Scientist: The target is a single-stranded DNA-binding protein from Rhodobacterales: MNTFTFTGRVVADHDGVRQVGDNKVLNFRVASDVGFSNHKSTLWLSCALWNKRAEALAPMLSKGQFVAISGELSQREYEKDGQTRTALEVRVGEVDLGPKVQGGSQQPTSSGGQVDDEVPF

The starting binder is a nanobody, numbered sequentially along its chain: DVQLVESGGGLVQPGGSLRLSCAYSGSIYDIRYLDWYRQAPGKERELVAGIANYFFGPADSTNYADSVKGRFTISRDSAKNTVYLQMNSLKPEDTAVYYCNAIVDTPFSLITYWGQGTQVTVSS

In silico complex, binder last:
């Protein structure tokens, strides 16, 4: 069983929905704070949201957006500055959005899991 | 840094075929997208074909521009660190410089790398 559940905030605007074969993906990045007052760190998570939910949630997953996510965790290596580093990746299963901070009306909560869990792979 | 070297360009008659190669450094699993773009004189650079690499991703990870579907095929040979673009039924409008492009997905940003390009000319 691979289930990873976390809360965090979107750290940058995404680059929009991209085609992958017959599928669509939205890549977005989340910072999740962990630990307590004198021992804190941040997990940097590269999230992928697929298909109908990618299209539906793209307008809402902007920088600063609070997210609660459940999905599948994996890791990948990459090279930077001559060093091998690790990227933490999440295939988003369920996502809940919090109230929009500042600037007016609360956005309707749109969980990708409640819209449809159509993942053909 | 990802290094990309294209090869295989040349002059070909309409209806002919060429195979482009893009040699890349490092592991394909470290490269989120490995794509072919092209740029004709006086035009903007456009996507031709690409491969996406996701751990939890679809079996078919390729995509093509509508103008090349059915004629071009992107493939990879991970043992040789090479991605190929097989171009069949070439037309004069396929004349362009073809570029290999790699996108590395880091926790903080996407990093884009470009090759130097290889010329493809389709002419009688």
């Amino acid at each position: 069983m691979n289930t990873f559940t976390f809360t965090g905030r979107v750290v940058a605007d995404h680059d929009g929905v991209r085609q992958v074969g017959d599928n669509k993906v939205l890549n977005f990045r989340v910072a999740s704070d962990v630990g307590f007052s004198n021992h804190k760190s941040t997990l940097w998570l590269s999230c992928a949201l697929w298909n109908k939910r990618a299209e539906a949630l793209a307008p809402m997953l902007s920088k600063g957006q609070f997210v609660a996510i459940s999905g599948e965790l994996s890791q990948r290596e990459y090279e930077k500055d001559g060093q091998t580093r690790t990227a933490l990746e999440v295939r988003v299963g369920e996502v809940d959005l919090g109230p929009k901070v500042q600037g007016g009306s609360q956005q309707p909560t749109s969980s990708g899991g409640q819209v449809d869990d159509e993942v053909p792979f | 840094d990802v290094q990309l070297v294209e090869s295989g360009g040349g002059l070909v008659q309409p209806g002919g075929s060429l195979r482009l190669s893009c040699a890349y450094s490092g592991s394909i699993y470290d490269i989120r997208y490995l794509d072919w773009y092209r740029q004709a004189p006086g035009k903007e650079r456009e996507l031709v074909a690409g491969i996406a690499n996701y751990f939890f991703g679809p079996a078919d990870s390729t995509n093509y521009a509508d103008s090349v579907k059915g004629r071009f095929t992107i493939s990879r040979d991970s043992a040789k660190n090479t991605v190929y673009l097989q171009m069949n039924s070439l037309k004069p409008e396929d004349t362009a410089v073809y570029y290999c492009n790699a996108i590395v997905d880091t926790p903080f940003s996407l990093i884009t790398y470009w090759g130097q390009g290889t010329q493809v000319t389709v002419s009688s």

Where does it sit?

Colleague: Mostly across the target's strands. CDR2 covers a hydrophobic patch around target V20, V25, A48 and W50, CDR3 reaches target R29 and W44, and CDR1 meets target R18, Y78 and E89. All structures and outcomes here are computed predictions, with nothing measured in a lab.

Scientist: With that design as the template, is binding enhanced by the R32→L variant?

Colleague: No, predicted binding is greatly diminished. In CDR1, R32 forms a salt bridge with target E89, despite lying near the positive target R76. With leucine, no reliable placement emerges, which suggests the bridge outweighs that repulsion.

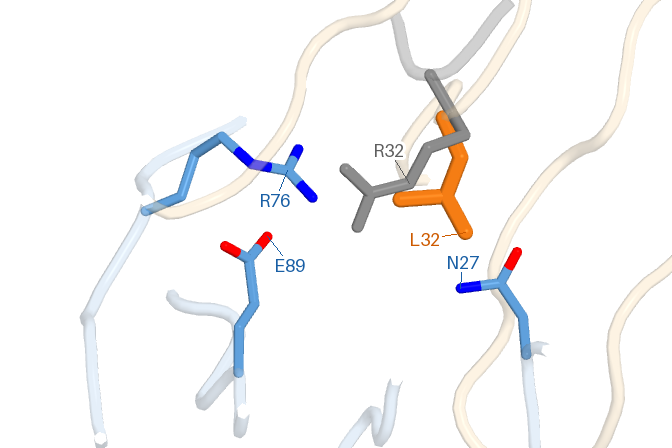
R32→L beside target N27, R76 and E89, with the old side chain gray, the new one orange and target residues blue. These views use one predicted model apiece and draw its polar contacts as dashes; the description keeps to bonds found in a majority of the models.

Scientist: If Y54→E and L110→F were adopted, would they be worth keeping?

Colleague: No, modelled binding declines sharply, and the pose is uncertain. CDR2's Y54 rests against target V25, N27, A48 and W50, and CDR3's L110 against target D15 and R29. Burying a charge at 54 is plausibly costly, though either replacement could be responsible.

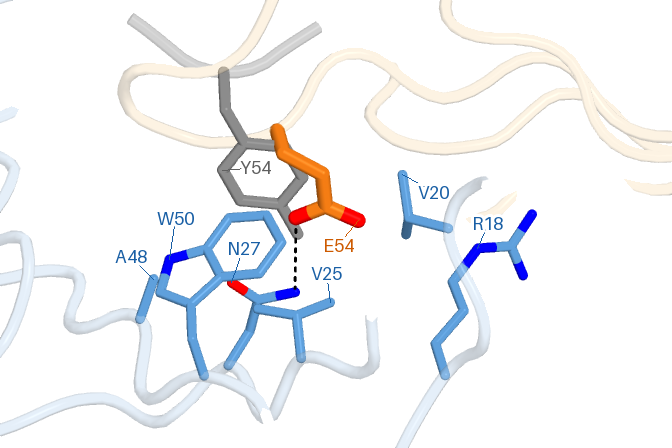
Y54→E among target V25, N27, A48 and W50.

Scientist: What verdict would you give G57→S?

Colleague: Very unfavourable; predicted binding falls steeply. This CDR2 glycine only grazes target W50 and F121. Serine makes no lasting contact, and the neighbouring binder P58 loses target N23, W50 and F121. The loop may need glycine's backbone freedom.

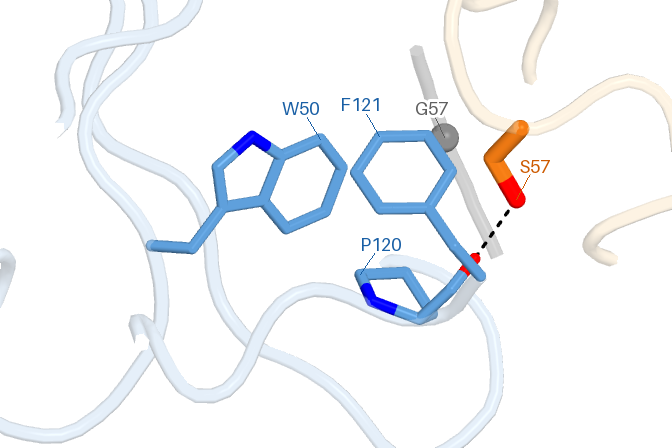
G57→S near target W50, P120 and F121.

Scientist: Can you help me understand how G57→E with F108→V affects recognition?

Colleague: Recognition is predicted to suffer. Binder E57 gains contact with target W50 and a salt bridge to target R91, but binder P58 loses target F121. In CDR3, valine scarcely reaches target W44, where phenylalanine packs. Either loss might offset the new bridge.

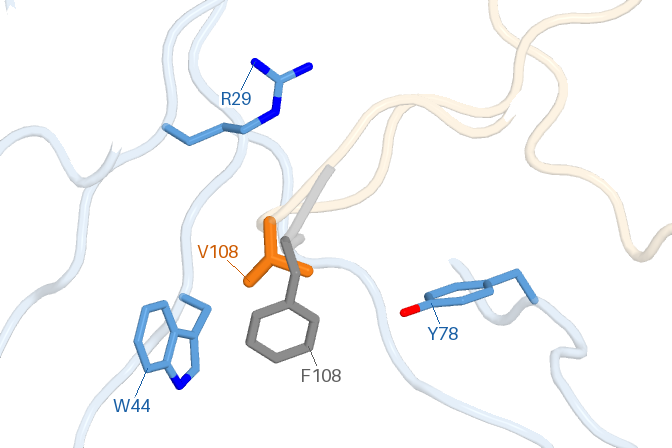
F108→V near target R29, W44 and Y78.

Scientist: Is binding enhanced by combining R32→K, F56→E and G57→L?

Colleague: No, it is much diminished in the prediction. Lysine keeps the bridge to target E89. However, CDR2 gives up the F56 ring against target E72, S74 and R91, and its new E56 and L57 both meet target W50, which binder P58 leaves. That rearrangement may be the cost.

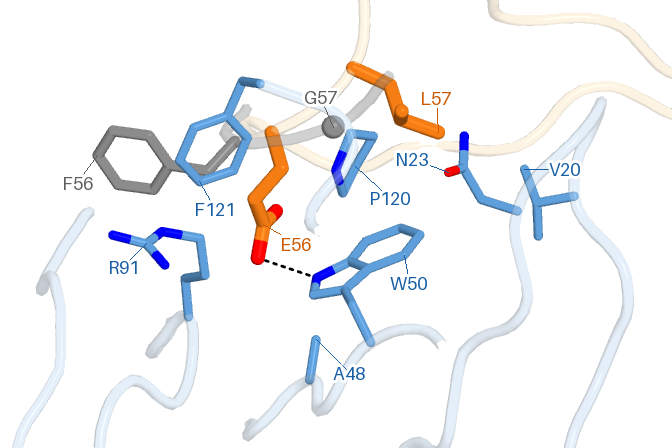
F56→E and G57→L around target V20, W50, R91 and F121.

Scientist: Would G57→D alone be worth keeping?

Colleague: No, expected binding declines severely. With no dependable pose, there are no new contacts to interpret, but the result fits a need for glycine beside target W50.

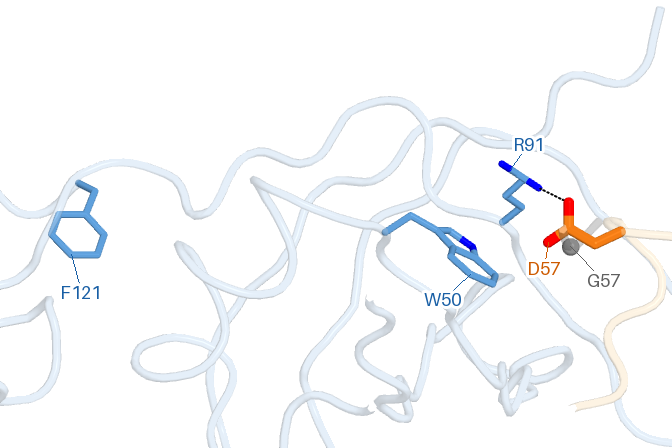
G57→D near target W50, R91 and F121.

Scientist: What is your verdict on G57→Q?

Colleague: Unfavourable; computed binding goes far down. Glutamine settles against target W50, while binder P58 loses target N23 and W50, and binder Y54 stops packing against target N27. The added side chain seems to unseat its neighbours.

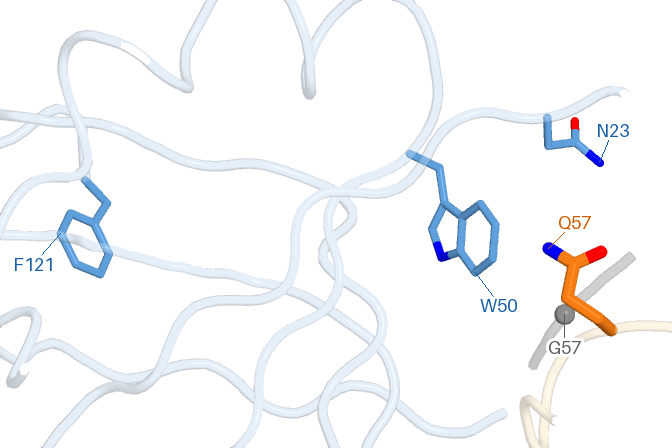
G57→Q near target N23, W50 and F121.

Scientist: How does I103→Y affect recognition?

Colleague: Predicted recognition suffers badly, and the binder has no clear placement. I103 in CDR3 only brushes target R18, so lost contacts explain little. The larger ring may not fit.

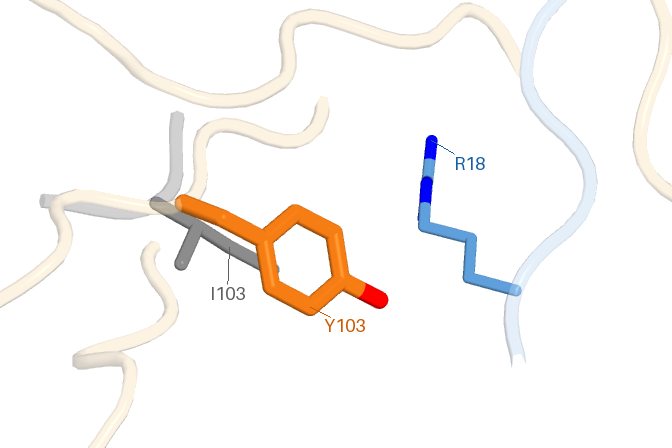
I103→Y beside target R18.

Scientist: Does P58→L enhance binding?

Colleague: No, modelled binding is heavily diminished. This CDR2 proline nestles among target V20, N23, W50 and F121. Leucine is also hydrophobic yet yields no trustworthy pose, so proline's compact, rigid ring probably matters.

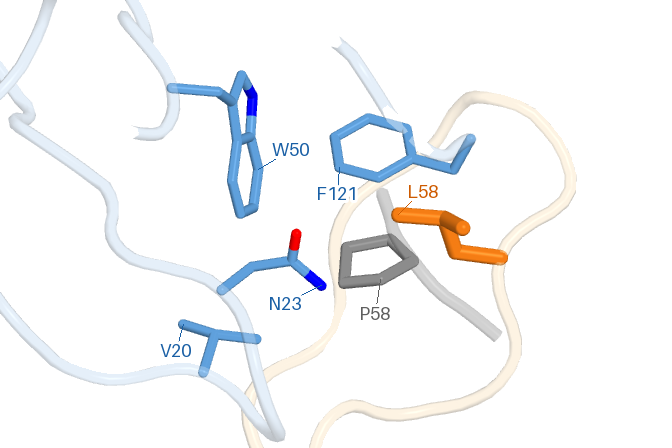
P58→L, overlaid on the template's pose, with target V20, N23, W50 and F121.

Scientist: If D105→E and T112→S were adopted, would they be worth keeping?

Colleague: Yes, predicted binding improves, and this variant becomes the template. In CDR3, E105 retains the salt bridge to target R29 and also reaches target N27. Framework D60 moves clear of the like-charged target D22. Binder position 112 makes no stable contact either way, so glutamate's length is a plausible cause, though it is not isolated.

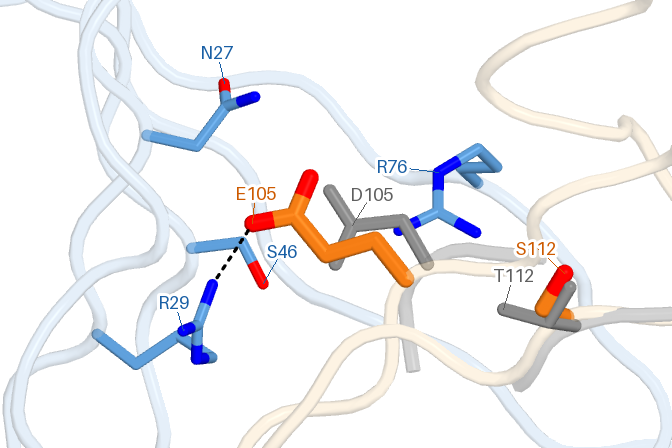
D105→E and T112→S with target N27, R29, S46 and R76.

Scientist: What verdict would you give Y54→F?

Colleague: Favourable; computed binding goes up, and F54 joins the template. The ring keeps its packing against target V25, N27, A48 and W50 but loses the hydrogen bond to N27. Binder R32 gains a hydrogen bond to target S46, and binder F55 a backbone one to target E89. This largely nonpolar patch apparently prefers the ring without its hydroxyl.

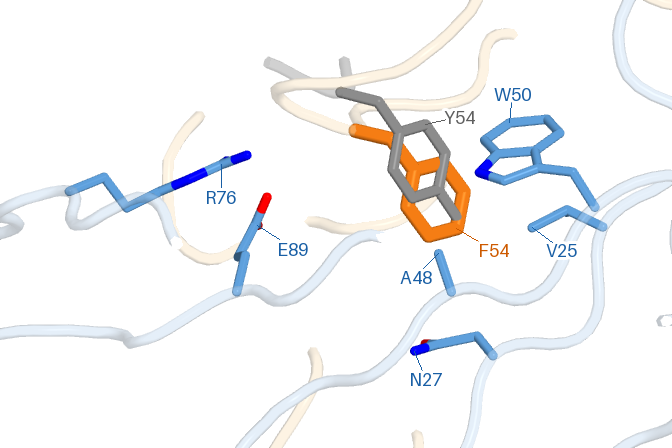
Y54→F among target V25, N27, A48 and W50.

Scientist: I wonder what Y33→D with S109→W does to recognition.

Colleague: It suffers greatly in the prediction, leaving the pose unresolved. CDR1's Y33 leans on target R18, while CDR3's S109 just skims target R29. Removing the first ring or crowding in the second could each explain it.

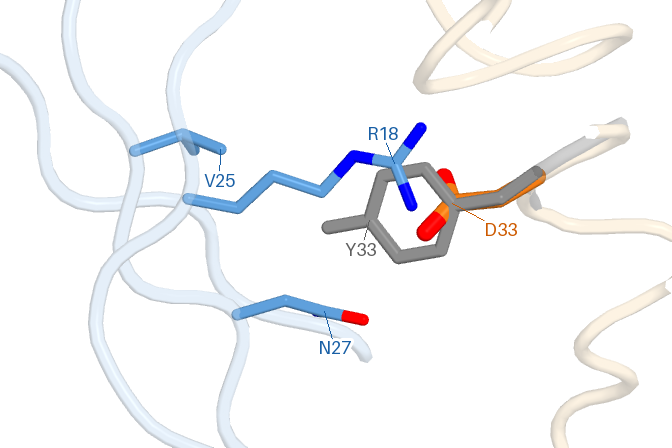
Y33→D, overlaid on the template's pose, with target R18, V25 and N27.

Scientist: Is binding enhanced by I28→T, D30→E and F55→Y together?

Colleague: No, predicted binding is diminished. In CDR1, T28 makes only glancing contact, E30 trades target Y78 for a salt bridge with target R76, and Y29 shifts from that arginine to target K80. Binder Y55 keeps phenylalanine's contacts. None of this clearly explains the decline.

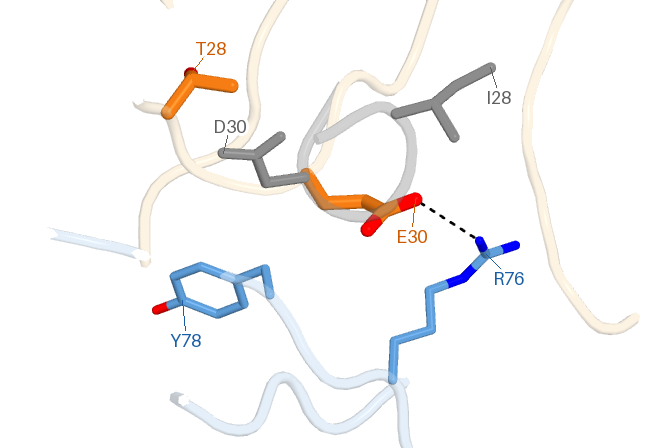
D30→E and I28→T near target R76 and Y78.

Scientist: Would G57→M with I103→E be worth adopting?

Colleague: No, modelled binding declines steeply. Binder E103 gains a salt bridge to target R18, but methionine presses against target V20 and W50, and binder P58 loses target V20 and N23. Disturbing CDR2 again seems the likelier cause.

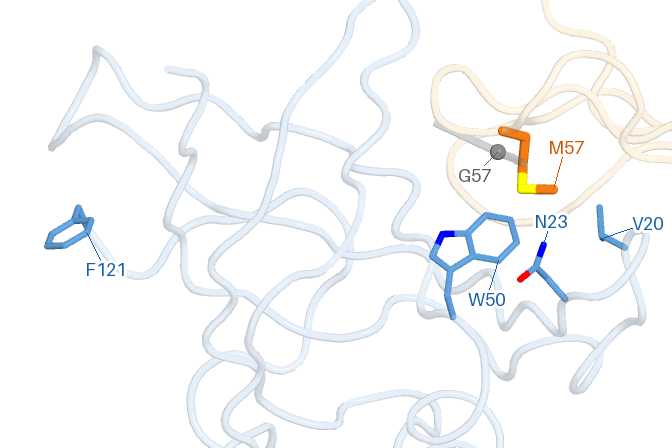
G57→M near target V20, N23, W50 and F121.

Scientist: What is the verdict on Y29→G, V104→E and F108→L?

Colleague: Favourable; expected binding rises, and all three enter the template. CDR3's E104 pairs with target K80, where valine has no consistent partner. CDR1 loses tyrosine's contacts with target R76, but binder D30 now bridges to that arginine, and binder S27 hydrogen-bonds to target K80 and D81. Binder L108 still covers target V11 and W44. The new polar pairings probably help, though no single replacement can take the credit.

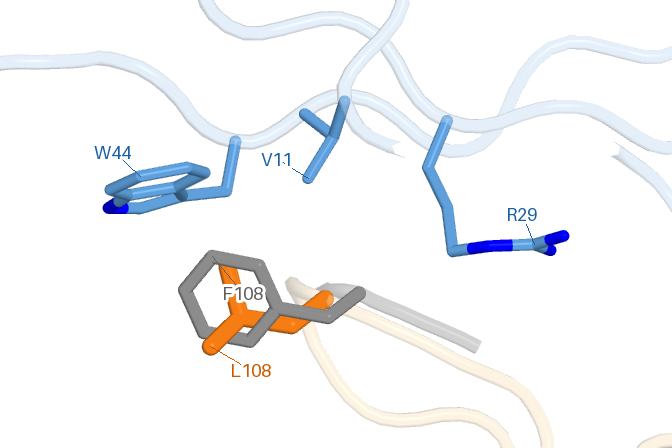
F108→L near target V11, R29 and W44.

Scientist: How do G29→F, E104→V and E105→D affect recognition?

Colleague: Predicted recognition suffers severely. Binder F29 finds no steady partner, V104 forfeits the bridge to target K80, and binder S27 loses both hydrogen bonds. Binder D105 holds target R29 and S46 but misses target N27. Releasing target K80 may account for much of the drop.

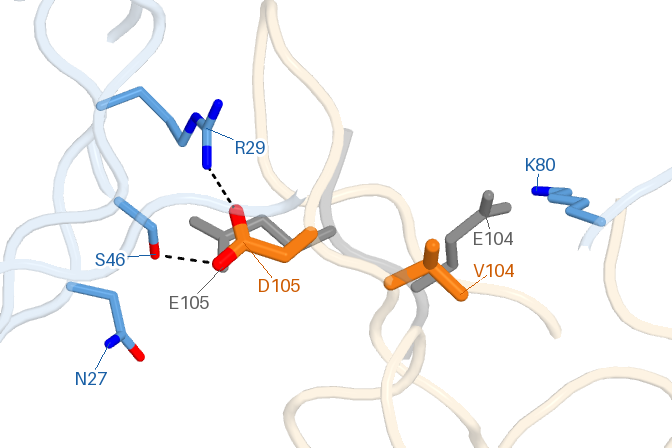
E105→D and E104→V with target N27, R29, S46 and K80.

Scientist: Which design is best overall?

Colleague: The one carrying Y29→G, Y54→F, V104→E, D105→E, F108→L and T112→S. Its interface is confidently modelled, and it is predicted to bind far better than the start: DVQLVESGGGLVQPGGSLRLSCAYSGSIGDIRYLDWYRQAPGKERELVAGIANFFFGPADSTNYADSVKGRFTISRDSAKNTVYLQMNSLKPEDTAVYYCNAIEETPLSLISYWGQGTQVTVSS

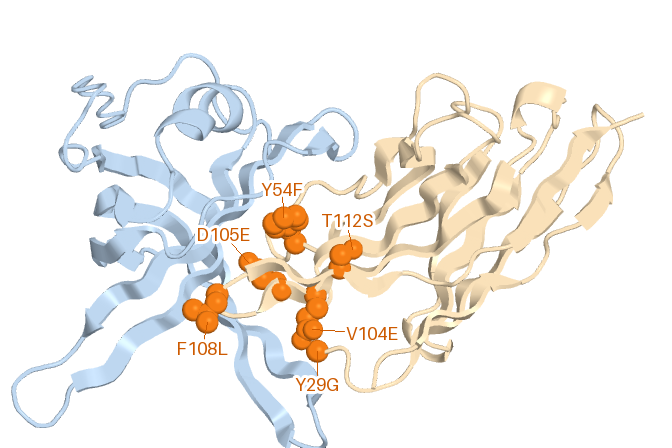
The final complex, with the target pale blue, the binder pale orange and side chains that differ from the start as orange spheres.

Scientist: So what does this target want from a binder?

Colleague: The predictions favour a hydrophobic CDR2, with F54 and P58 around target W50, F55 and F56 against target S74, and glycine at 57. In CDR3, they favour nonpolar P107 and L108 against target W44.

Around those patches, the preferred design matches charges: binder R32 with target E89, and binder D30, D35, E104 and E105 with target R76, R18, K80 and R29, respectively. The evidence for the glutamates comes only from combined replacements.

The predictions argue against any side chain at binder position 57, leucine at 32 or 58, and tyrosine at 103. More tentatively, they discourage acids in place of the rings at 33, 54 and 56. An extra salt bridge does not appear to compensate for unseating CDR2.